# Replacements in an antibody Fv against holo-[acyl-carrier-protein] synthase

The starting design is an antibody Fv modelled against holo-[acyl-carrier-protein] synthase from Lachnospiraceae. Every structure and binding outcome here is computed, not measured.

Target: MILGIGCDLLEIGRMERLLRRRTGLNRIFTERELSHAAGRSAVLAGDFCVKEALSKAFGTGLSAFSLPEVEVLRDPAGKPYVVLYGRARALYERLGGRRILVSISDTRELVMAQALLEG

Starting design: VH: QVQLVQSGAEVKKPGASVKVSCKASGYNIEGTKMNWMRQAPGQGLEWMGWIWEFADKTTYADKFQGRVTFTLDTSISTAYMELSRLRSDDTAVYYCARLGVKDDFSNDDDTIWGQGTLVTVSS VL: DVVMTQSPLSLPVTLGQPASISCRSSQSLYIGWRPSLLHWYLQKPGQSPQLLIYLESNRASGVPDRFSGSGSGTDFTLKISRVEAEDVGVYYCMQNVYDIYTFGQGTKLEIK

The two are predicted to dock like this:
């Protein structure tokens, strides 16, 4: 059963500017996300969009959990997936979540992500 | 030292607009939400909305939708709130604030409020 | 729209005595787990508001142990175990579910 769906868009240039300033990245990303991205703005922009899309799929917005509590990783085939921690994990379980599906698409200038919460 | 310093008091006539500035120091203003609140004389706090420049998102409270605009100038670390078509009941102290809330993963959730800007609307 | 209702609106207290402030939301602030997205602020005379309690019951940095918060769902309480002169001001509850922020009307605490 689909419990929720969300999507988000972000201009990659906004991530480029954020990375140049360097401060506050740990408020958004885990060490594994930062390491995997290796400074690539489009990758981090996609990871952020997944976190935002999932907050919409939960129906709570981003105030319900901190952004690093949703960790966006890749499997060996390069497919994105999420690992949840803390309040994000607790919320997922309380909503009756059984699986989260995510997808990321980008152009030269924009990234989009979609998240689907199955129960 | 994290600080939010607002522009000085203003007196406006009904129908005019006002633009209040909020200069941040000690942190990156584009990376977090910047909230705006107001407080009419003798009244409680009223939330007006927030802007989050990095996320390209802005939210206005329904009451102010269509009359208020939030912007940021990241080059000078300054947020702005512009309220148009002023009425006498817009007389209030206006605040900018970072409304941080500590969580399990954030060690930097200090709530910081500006000092407030009195806007008086009178004929 | 979530409406936050505080009681009482005026609270005269004898120095050294306990105080209790109630906050009720028109909708559940429960988001699928505890704690609820309910916070408390104090605005001392002539000052900007300052955070006291976040997420129902967690004290902000530098807030004395005499302040405590509790509650669930729609009903929340701020307690001061022994009121001191420095506690004078207006107390606000605030919720931020769905990234929409709503303050209660405020409770003015005074020493009688």
């Amino acid at each position: 059963m689909i419990l929720g769906i969300g999507c988000d868009l972000l201009e990659i240039g906004r991530m480029e500017r954020l990375l140049r300033r360097r401060t506050g990245l740990n408020r958004i990303f885990t060490e594994r996300e930062l390491s995997h991205a290796a400074g690539r703005s489009a990758v981090l922009a996609g990871d952020f969009c997944v976190k935002e899309a999932l907050s919409k799929a939960f129906g709570t917005g981003l105030s319900a959990f901190s952004l690093p509590e949703v960790e966006v990783l890749r499997d060996p085939a390069g497919k994105p997936y999420v690992v949840l921690y803390g309040r994000a994990r607790a919320l997922y379980e309380r909503l009756g979540g059984r699986r989260i599906l995510v997808s990321i698409s980008d152009t030269r200038e924009l990234v989009m992500a979609q998240a689907l919460l199955e129960g | 030292q994290v600080q939010l310093v607002q522009s000085g008091a203003e007196v406006k006539k009904p129908g005019a607009s006002v633009k209040v500035s909020c200069k941040a120091s000690g942190y990156n203003i584009e990376g977090t939400k910047m909230n705006w609140m107001r407080q009419a004389p003798g009244q409680g706090l009223e939330w007006m909305g927030w802007i989050w420049e990095f996320a390209d998102k802005t939210t206005y409270a329904d009451k102010f939708q269509g009359r208020v605009t939030f912007t940021l100038d990241t080059s000078i670390s300054t947020a702005y709130m512009e309220l148009s078509r002023l009425r006498s009941d817009d007389t209030a102290v206006y605040y900018c604030a970072r409304l941080g809330v500590k969580d399990d993963f954030s060690n930097d959730d200090d709530t910081i409020w500006g000092q407030g800007t009195l806007v008086t609307v009178s004929s | 729209d979530v409406v936050m209702t505080q009681s009482p609106l005026s609270l005269p207290v004898t120095l050294g005595q306990p105080a209790s402030i109630s906050c009720r939301s028109s909708q559940s602030l429960y988001i699928g787990w505890r704690p609820s997205l309910l916070h408390w602020y104090l605005q001392k005379p002539g000052q900007s508001p300052q955070l006291l309690i976040y997420l129902e019951s967690n004290r902000a940095s530098g807030v004395p142990d005499r302040f405590s918060g509790s509650g669930s769902g729609t009903d929340f309480t701020l307690k001061i175990s022994r009121v001191e002169a420095e506690d004078v001001g207006v107390y606000y509850c605030m919720q931020n579910v769905y990234d929409i922020y709503t303050f209660g009307q405020g409770t003015k605490l005074e020493i009688k």

Binder residues carry H: for the heavy chain or L: for the light, and target residues have no prefix. Numbering is sequential along each chain, not by an antibody scheme.

CDR-H2 sets H:Trp52, H:Phe54 and H:Ala55 against a hydrophobic patch around Phe48. Acidic heavy-chain residues pair with Arg14, Arg21, Arg27 and Arg87. CDR-L3 lies along the target loop from Gly59 to Ser63, and CDR-L1 reaches the helix running from Arg87 to Arg94. Each mutant is made from, and compared with, the best design so far, called the working design.

1. Relative to the working design, histidine in place of L:Asp99 makes the Fv a poorer predicted binder. The CDR-L3 aspartate rests against Gly61 and hydrogen-bonds to the backbone of Leu62 and Ser63, as well as the Ser63 side chain. The mutant cannot be placed reliably, so its contacts are unknown. Histidine probably cannot reproduce the carboxylate's hydrogen bonds.

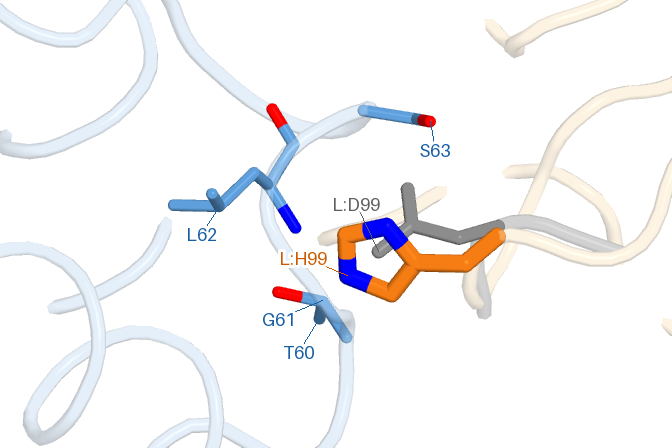
Histidine in place of L:Asp99, laid onto the earlier pose beside Thr60 to Ser63, with the old side chain gray, the new one orange and target residues blue. Throughout, dashed lines are the polar contacts of just the one model drawn; the description keeps to bonds found in a majority of the models.

2. Computationally, the mutant carrying glutamine in place of H:Glu30 binds comparably to the working design. This CDR-H1 position trades a salt bridge with Arg21 for packing against Arg17. Elsewhere, H:Glu53 pairs with Arg17 and L:Leu55 meets Arg87, which may offset the loss. Glutamate stays.

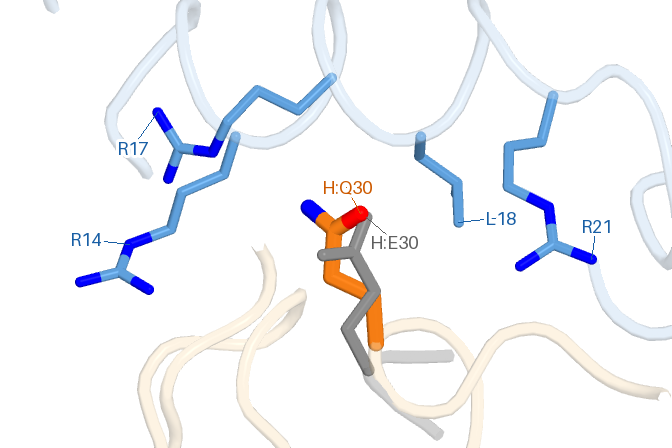
Glutamine in place of H:Glu30, with Arg14, Arg17, Leu18 and Arg21.

3. The mutant with tyrosine in place of H:Ala55 is predicted to bind less tightly than the working design. Alanine sits directly against Phe48, while the tyrosine mutant yields no trustworthy pose. A spot that suits a methyl group may lack room for an aromatic ring.

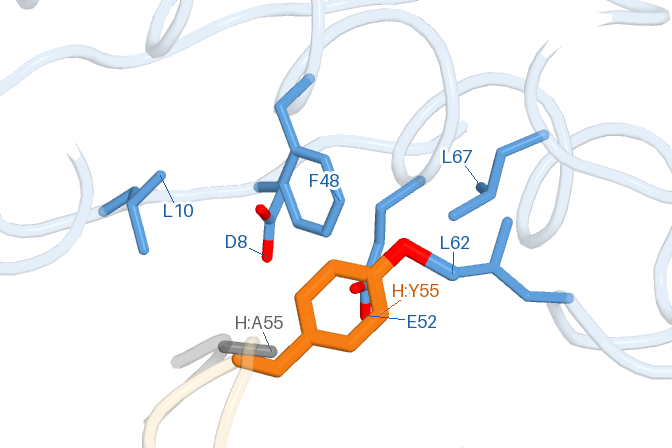
Tyrosine in place of H:Ala55, with Leu10, Phe48, Glu52 and Leu62.

4. Against the working design, tyrosine in place of L:Asp99 gives a poorer predicted binder. As with histidine, the complex is too uncertain to assign contacts. Both results suggest that the loop at Leu62 and Ser63 prefers a compact, charged hydrogen-bond acceptor to a ring.

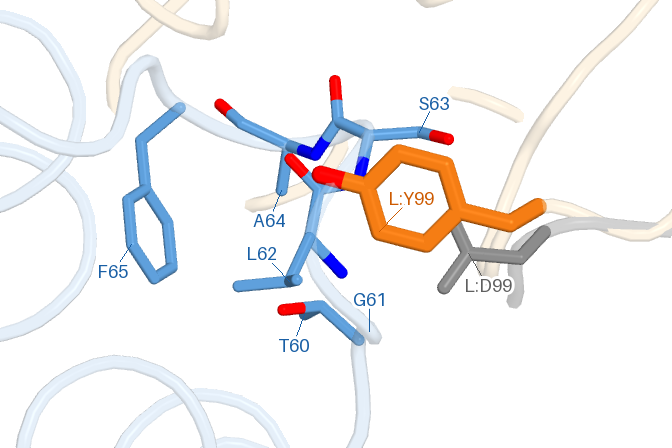
Tyrosine in place of L:Asp99, laid onto the earlier pose beside Thr60 to Phe65.

5. In the model, the mutant carrying valine in place of H:Gly31 binds far more favorably than the working design. Glycine only grazes Leu18, whereas valine packs against Leu18 and Gly24. Nearby in CDR-H1, H:Asn28 gains packing and hydrogen bonds with Thr23. Valine plausibly fills a hydrophobic gap and steadies the loop, and it is carried forward.

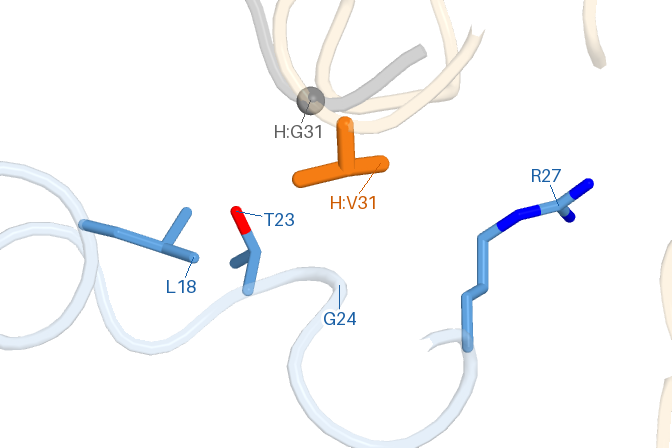
Valine in place of H:Gly31, with Leu18, Thr23, Gly24 and Arg27.

6. The mutant with phenylalanine in place of H:Glu30 is expected to bind less tightly than the working design. Glutamate now touches Leu18 as well as pairing with Arg21; the ring instead lies against Arg14, Arg17 and Leu18. H:Thr74 gains a hydrogen bond to Arg17, but H:Asn28 loses its bond to the Thr23 backbone, H:Val31 leaves Gly24 and H:Thr32 leaves Arg27. Since glutamine is tolerated, disturbance of CDR-H1 is a likelier cause than the lost charge.

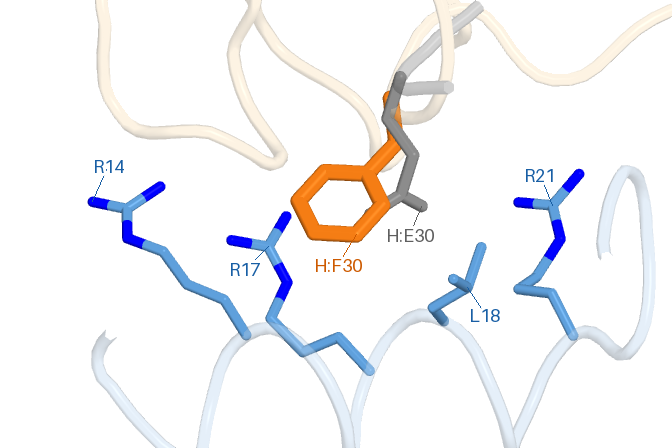
Phenylalanine in place of H:Glu30, with Arg14, Arg17, Leu18 and Arg21.

7. Relative to the working design, leucine in place of H:Glu53 makes a far poorer predicted binder. The backbone at this CDR-H2 position still hydrogen-bonds to Arg14, but the salt bridge is gone. L:Asn96 also loses its backbone bond to Ser63, while L:Ile31 picks up Thr60. The missing charge pair is the most likely cost.

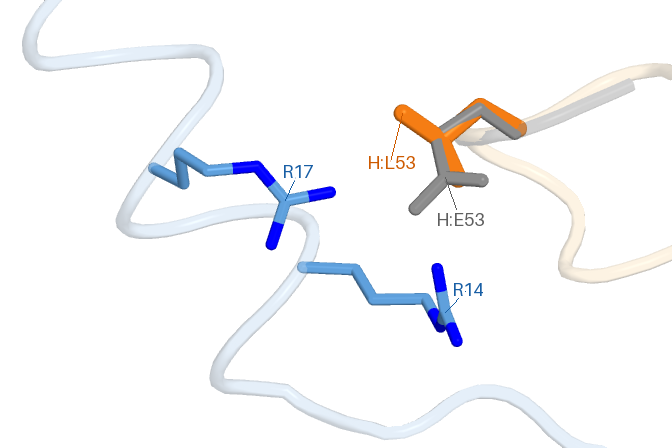
Leucine in place of H:Glu53, with Arg14 and Arg17.

8. Computationally, the mutant carrying isoleucine in place of H:Thr32 binds on a par with the working design. Both branched side chains lean on Arg27 from CDR-H1, and L:Ile31 adds a contact with Thr60. The threonine hydroxyl seems unimportant, and the working design is unchanged.

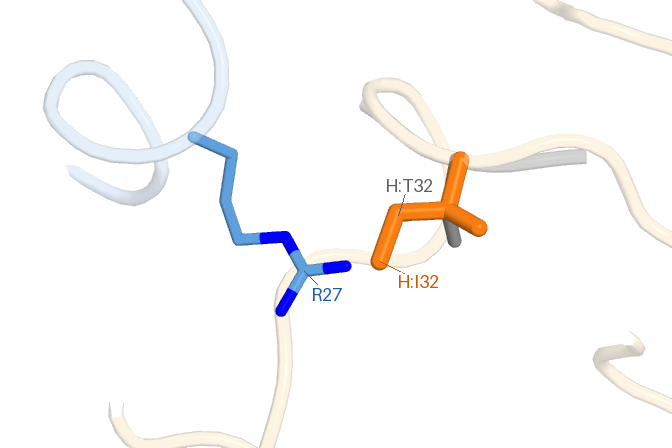
Isoleucine in place of H:Thr32, with Arg27.

9. The mutant with isoleucine in place of L:Pro35 is predicted to bind more tightly than the working design. Proline in CDR-L1 scarcely reaches Arg94, while isoleucine packs against Arg87. That arginine also gains contact with L:Ile31 and a salt bridge with H:Asp103, and the L:Tyr30 backbone bonds to Arg94. Better enclosure of Arg87 apparently outweighs packing lost at Arg27, Ser63 and Ser66. Isoleucine is carried forward.

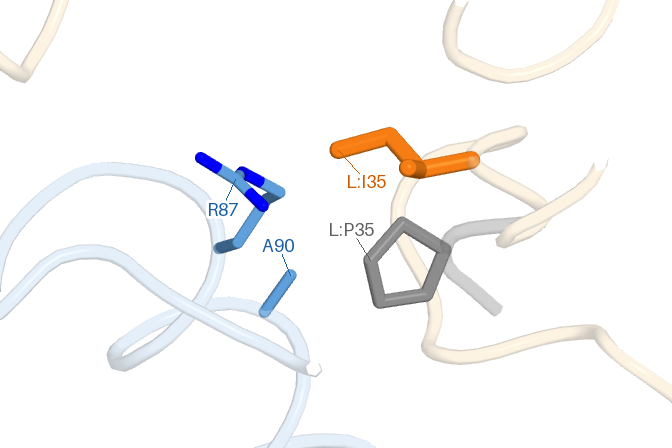
Isoleucine in place of L:Pro35, with Arg87 and Ala90, the old binder laid onto the new pose.

10. Compared with the working design, asparagine in place of L:Trp33 gives an equivalent predicted binder. This CDR-L1 tryptophan covers Gly86, Arg89, Ala90 and Glu93 and hydrogen-bonds to Glu93; asparagine keeps only Ala90. Hydrogen bonds to Arg21 and Leu91 are also lost, while L:Ile31 gains Ala64 and L:Leu37 gains Ser63. The contacts do not readily explain the tie. Tryptophan stays.

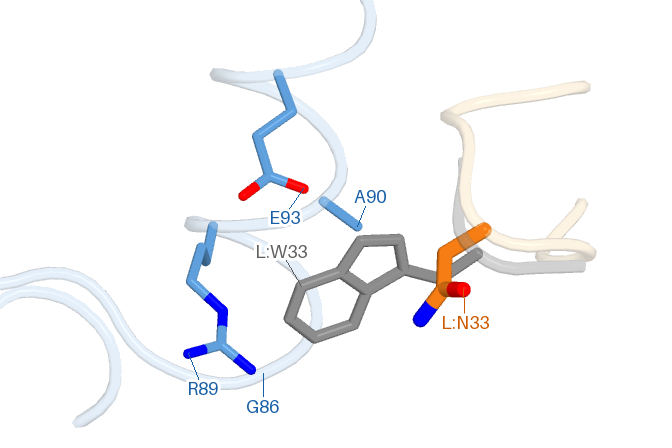
Asparagine in place of L:Trp33, with Gly86, Arg89, Ala90 and Glu93.

11. In the model, the mutant carrying isoleucine in place of H:Phe54 binds comparably to the working design. The CDR-H2 ring occupies a pocket lined by Leu10, Arg14, Met15, Leu18, Ile28 and Phe48. Isoleucine reaches all but Leu10, with some reshuffling of CDR-H1 contacts. The pocket seems not to require an aromatic residue, though phenylalanine is retained.

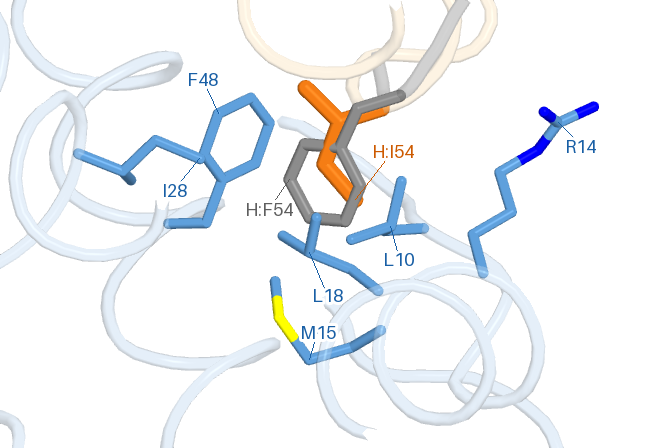
Isoleucine in place of H:Phe54, with Leu10, Arg14, Met15, Leu18, Ile28 and Phe48.

12. The mutant with alanine in place of L:Asn96 is predicted to bind less tightly than the working design. The CDR-L3 asparagine rests on Ser63 and bonds to it through its own backbone, whereas alanine hardly meets it. The pose shifts, adding packing at Arg27, Glu52 and Arg87 but breaking the H:Thr74 bond to Arg21 and the H:Asp103 salt bridge. Asparagine may help seat the Fv as a whole.

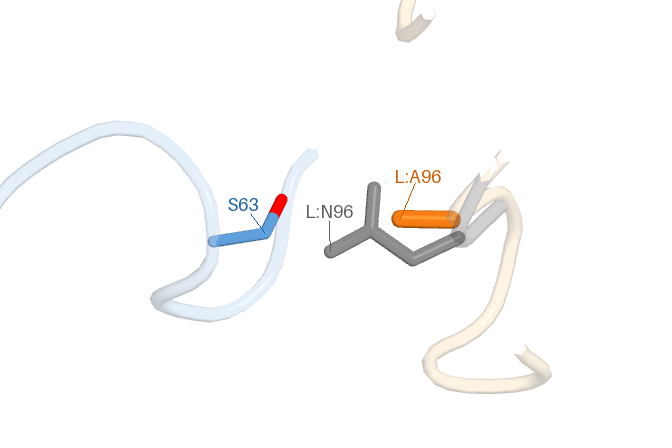
Alanine in place of L:Asn96, with Ser63, the old binder laid onto the new pose.

13. Relative to the working design, tyrosine in place of H:Phe54 makes a far poorer predicted binder. The ring keeps Met15, Leu18, Ile28 and Phe48 but loses Leu10 and Arg14. Elsewhere, H:Asn28 loses a hydrogen bond to Arg21 and H:Phe105 leaves Tyr85. The likely penalty is burial of a hydroxyl without a partner in a largely nonpolar pocket.

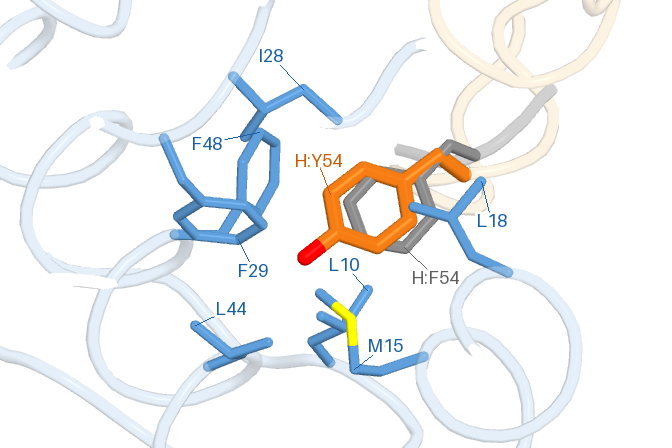
Tyrosine in place of H:Phe54, with Leu10, Met15, Leu18, Ile28 and Phe48.

14. Computationally, the mutant carrying glutamate in place of H:Asp103 binds much like the working design. The CDR-H3 aspartate pairs with Arg87 but also sits near the negative Glu69. Glutamate only brushes Arg87, so lost attraction and relieved repulsion may roughly cancel. Aspartate stays.

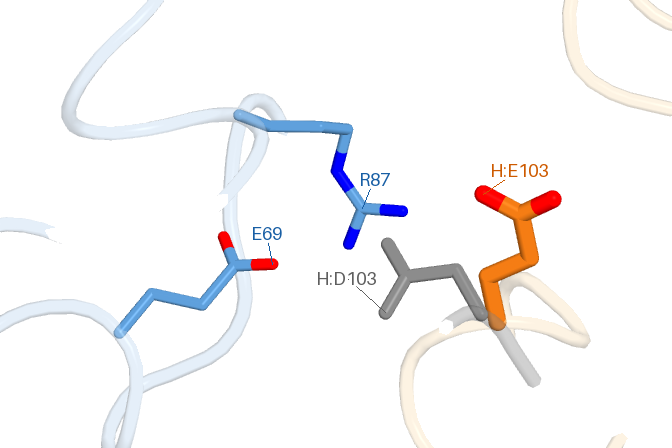
Glutamate in place of H:Asp103, with Glu69 and Arg87.

15. The mutant with leucine in place of H:Phe54 is expected to bind about as tightly as the working design. Leucine keeps only Leu18, Ile28 and Phe48, while gains elsewhere include a salt bridge from H:Glu53 to Arg17. It covers less of the pocket than tyrosine yet fares better, which again implicates the hydroxyl. Phenylalanine stays.

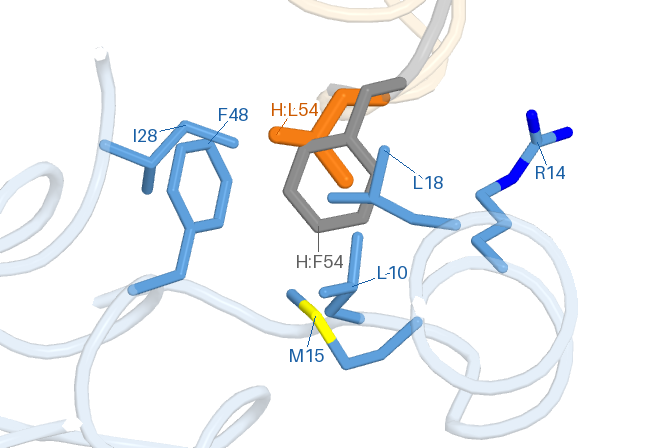
Leucine in place of H:Phe54, with Leu10, Arg14, Met15, Leu18, Ile28 and Phe48.

16. Against the working design, asparagine in place of H:Asp103 gives an equivalent predicted binder. The neutral amide merely skims Ser66, Pro68 and Glu69, giving up both the Arg87 salt bridge and the repulsion from Glu69. As with glutamate, these appear to net little, and the replacement is not kept.

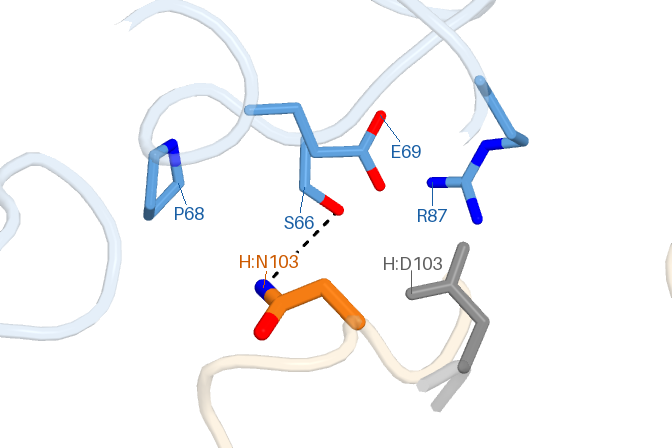
Asparagine in place of H:Asp103, with Ser66, Pro68, Glu69 and Arg87.

17. In the model, the mutant carrying phenylalanine in place of H:Trp52 binds more favorably than the working design. The smaller CDR-H2 ring keeps Leu62 and Leu67 but releases Phe48. H:Lys33 now hydrogen-bonds to the Leu62 backbone and L:Tyr101 to Ser63, and H:Thr32 regains Arg27. Losses include the H:Lys57 salt bridge with Glu52 and the L:Asn96 backbone bond to Ser63. Less bulk may let the target loop settle better between the two chains. Phenylalanine is carried forward.

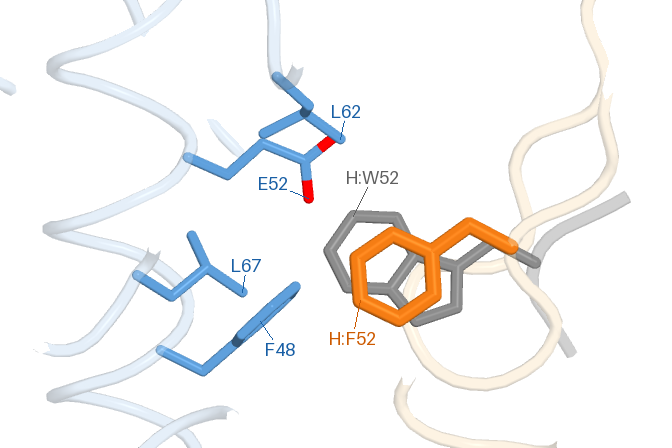
Phenylalanine in place of H:Trp52, with Phe48, Glu52, Leu62 and Leu67.

The best design of the series combines H:Val31, L:Ile35 and H:Phe52. It is predicted to bind far better than the start, and its interface is modelled with confidence.

Final design: VH: QVQLVQSGAEVKKPGASVKVSCKASGYNIEVTKMNWMRQAPGQGLEWMGWIFEFADKTTYADKFQGRVTFTLDTSISTAYMELSRLRSDDTAVYYCARLGVKDDFSNDDDTIWGQGTLVTVSS VL: DVVMTQSPLSLPVTLGQPASISCRSSQSLYIGWRISLLHWYLQKPGQSPQLLIYLESNRASGVPDRFSGSGSGTDFTLKISRVEAEDVGVYYCMQNVYDIYTFGQGTKLEIK

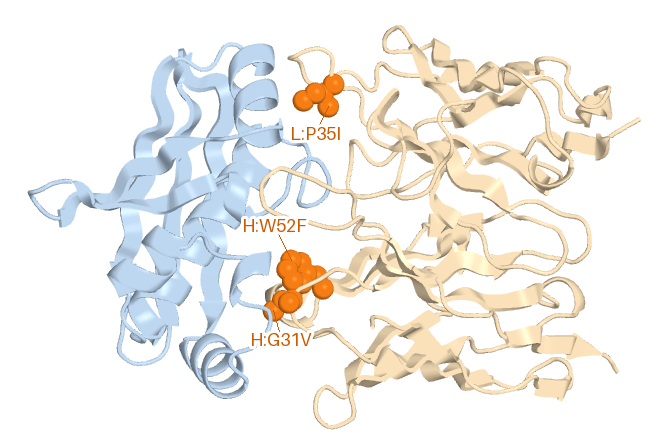
The whole final complex, with the target pale blue, the binder pale orange and side chains that differ from the start as orange spheres.

The predictions favor well-fitted nonpolar side chains on the target's hydrophobic surface. H:Val31, against Leu18 and Gly24, gives the largest gain. The adjoining pocket takes H:Phe54, isoleucine or leucine about equally, and H:Phe52 suits the site at Leu62 and Leu67 better than tryptophan. From the light chain, L:Ile35 adds useful packing against Arg87.

Among polar positions, the predictions favor acidic H:Glu53 opposite Arg14, compact L:Asp99 bonded to Leu62 and Ser63, and L:Asn96 over alanine, though that comparison precedes the change in its contacts. Other interactions appear negotiable: the charges of H:Glu30 and H:Asp103, the hydroxyl of H:Thr32 and the ring of L:Trp33 can each go with little computed effect. The replacements most to avoid are tyrosine at H:Phe54 and leucine at H:Glu53, followed by bulky rings at H:Glu30, H:Ala55 or L:Asp99.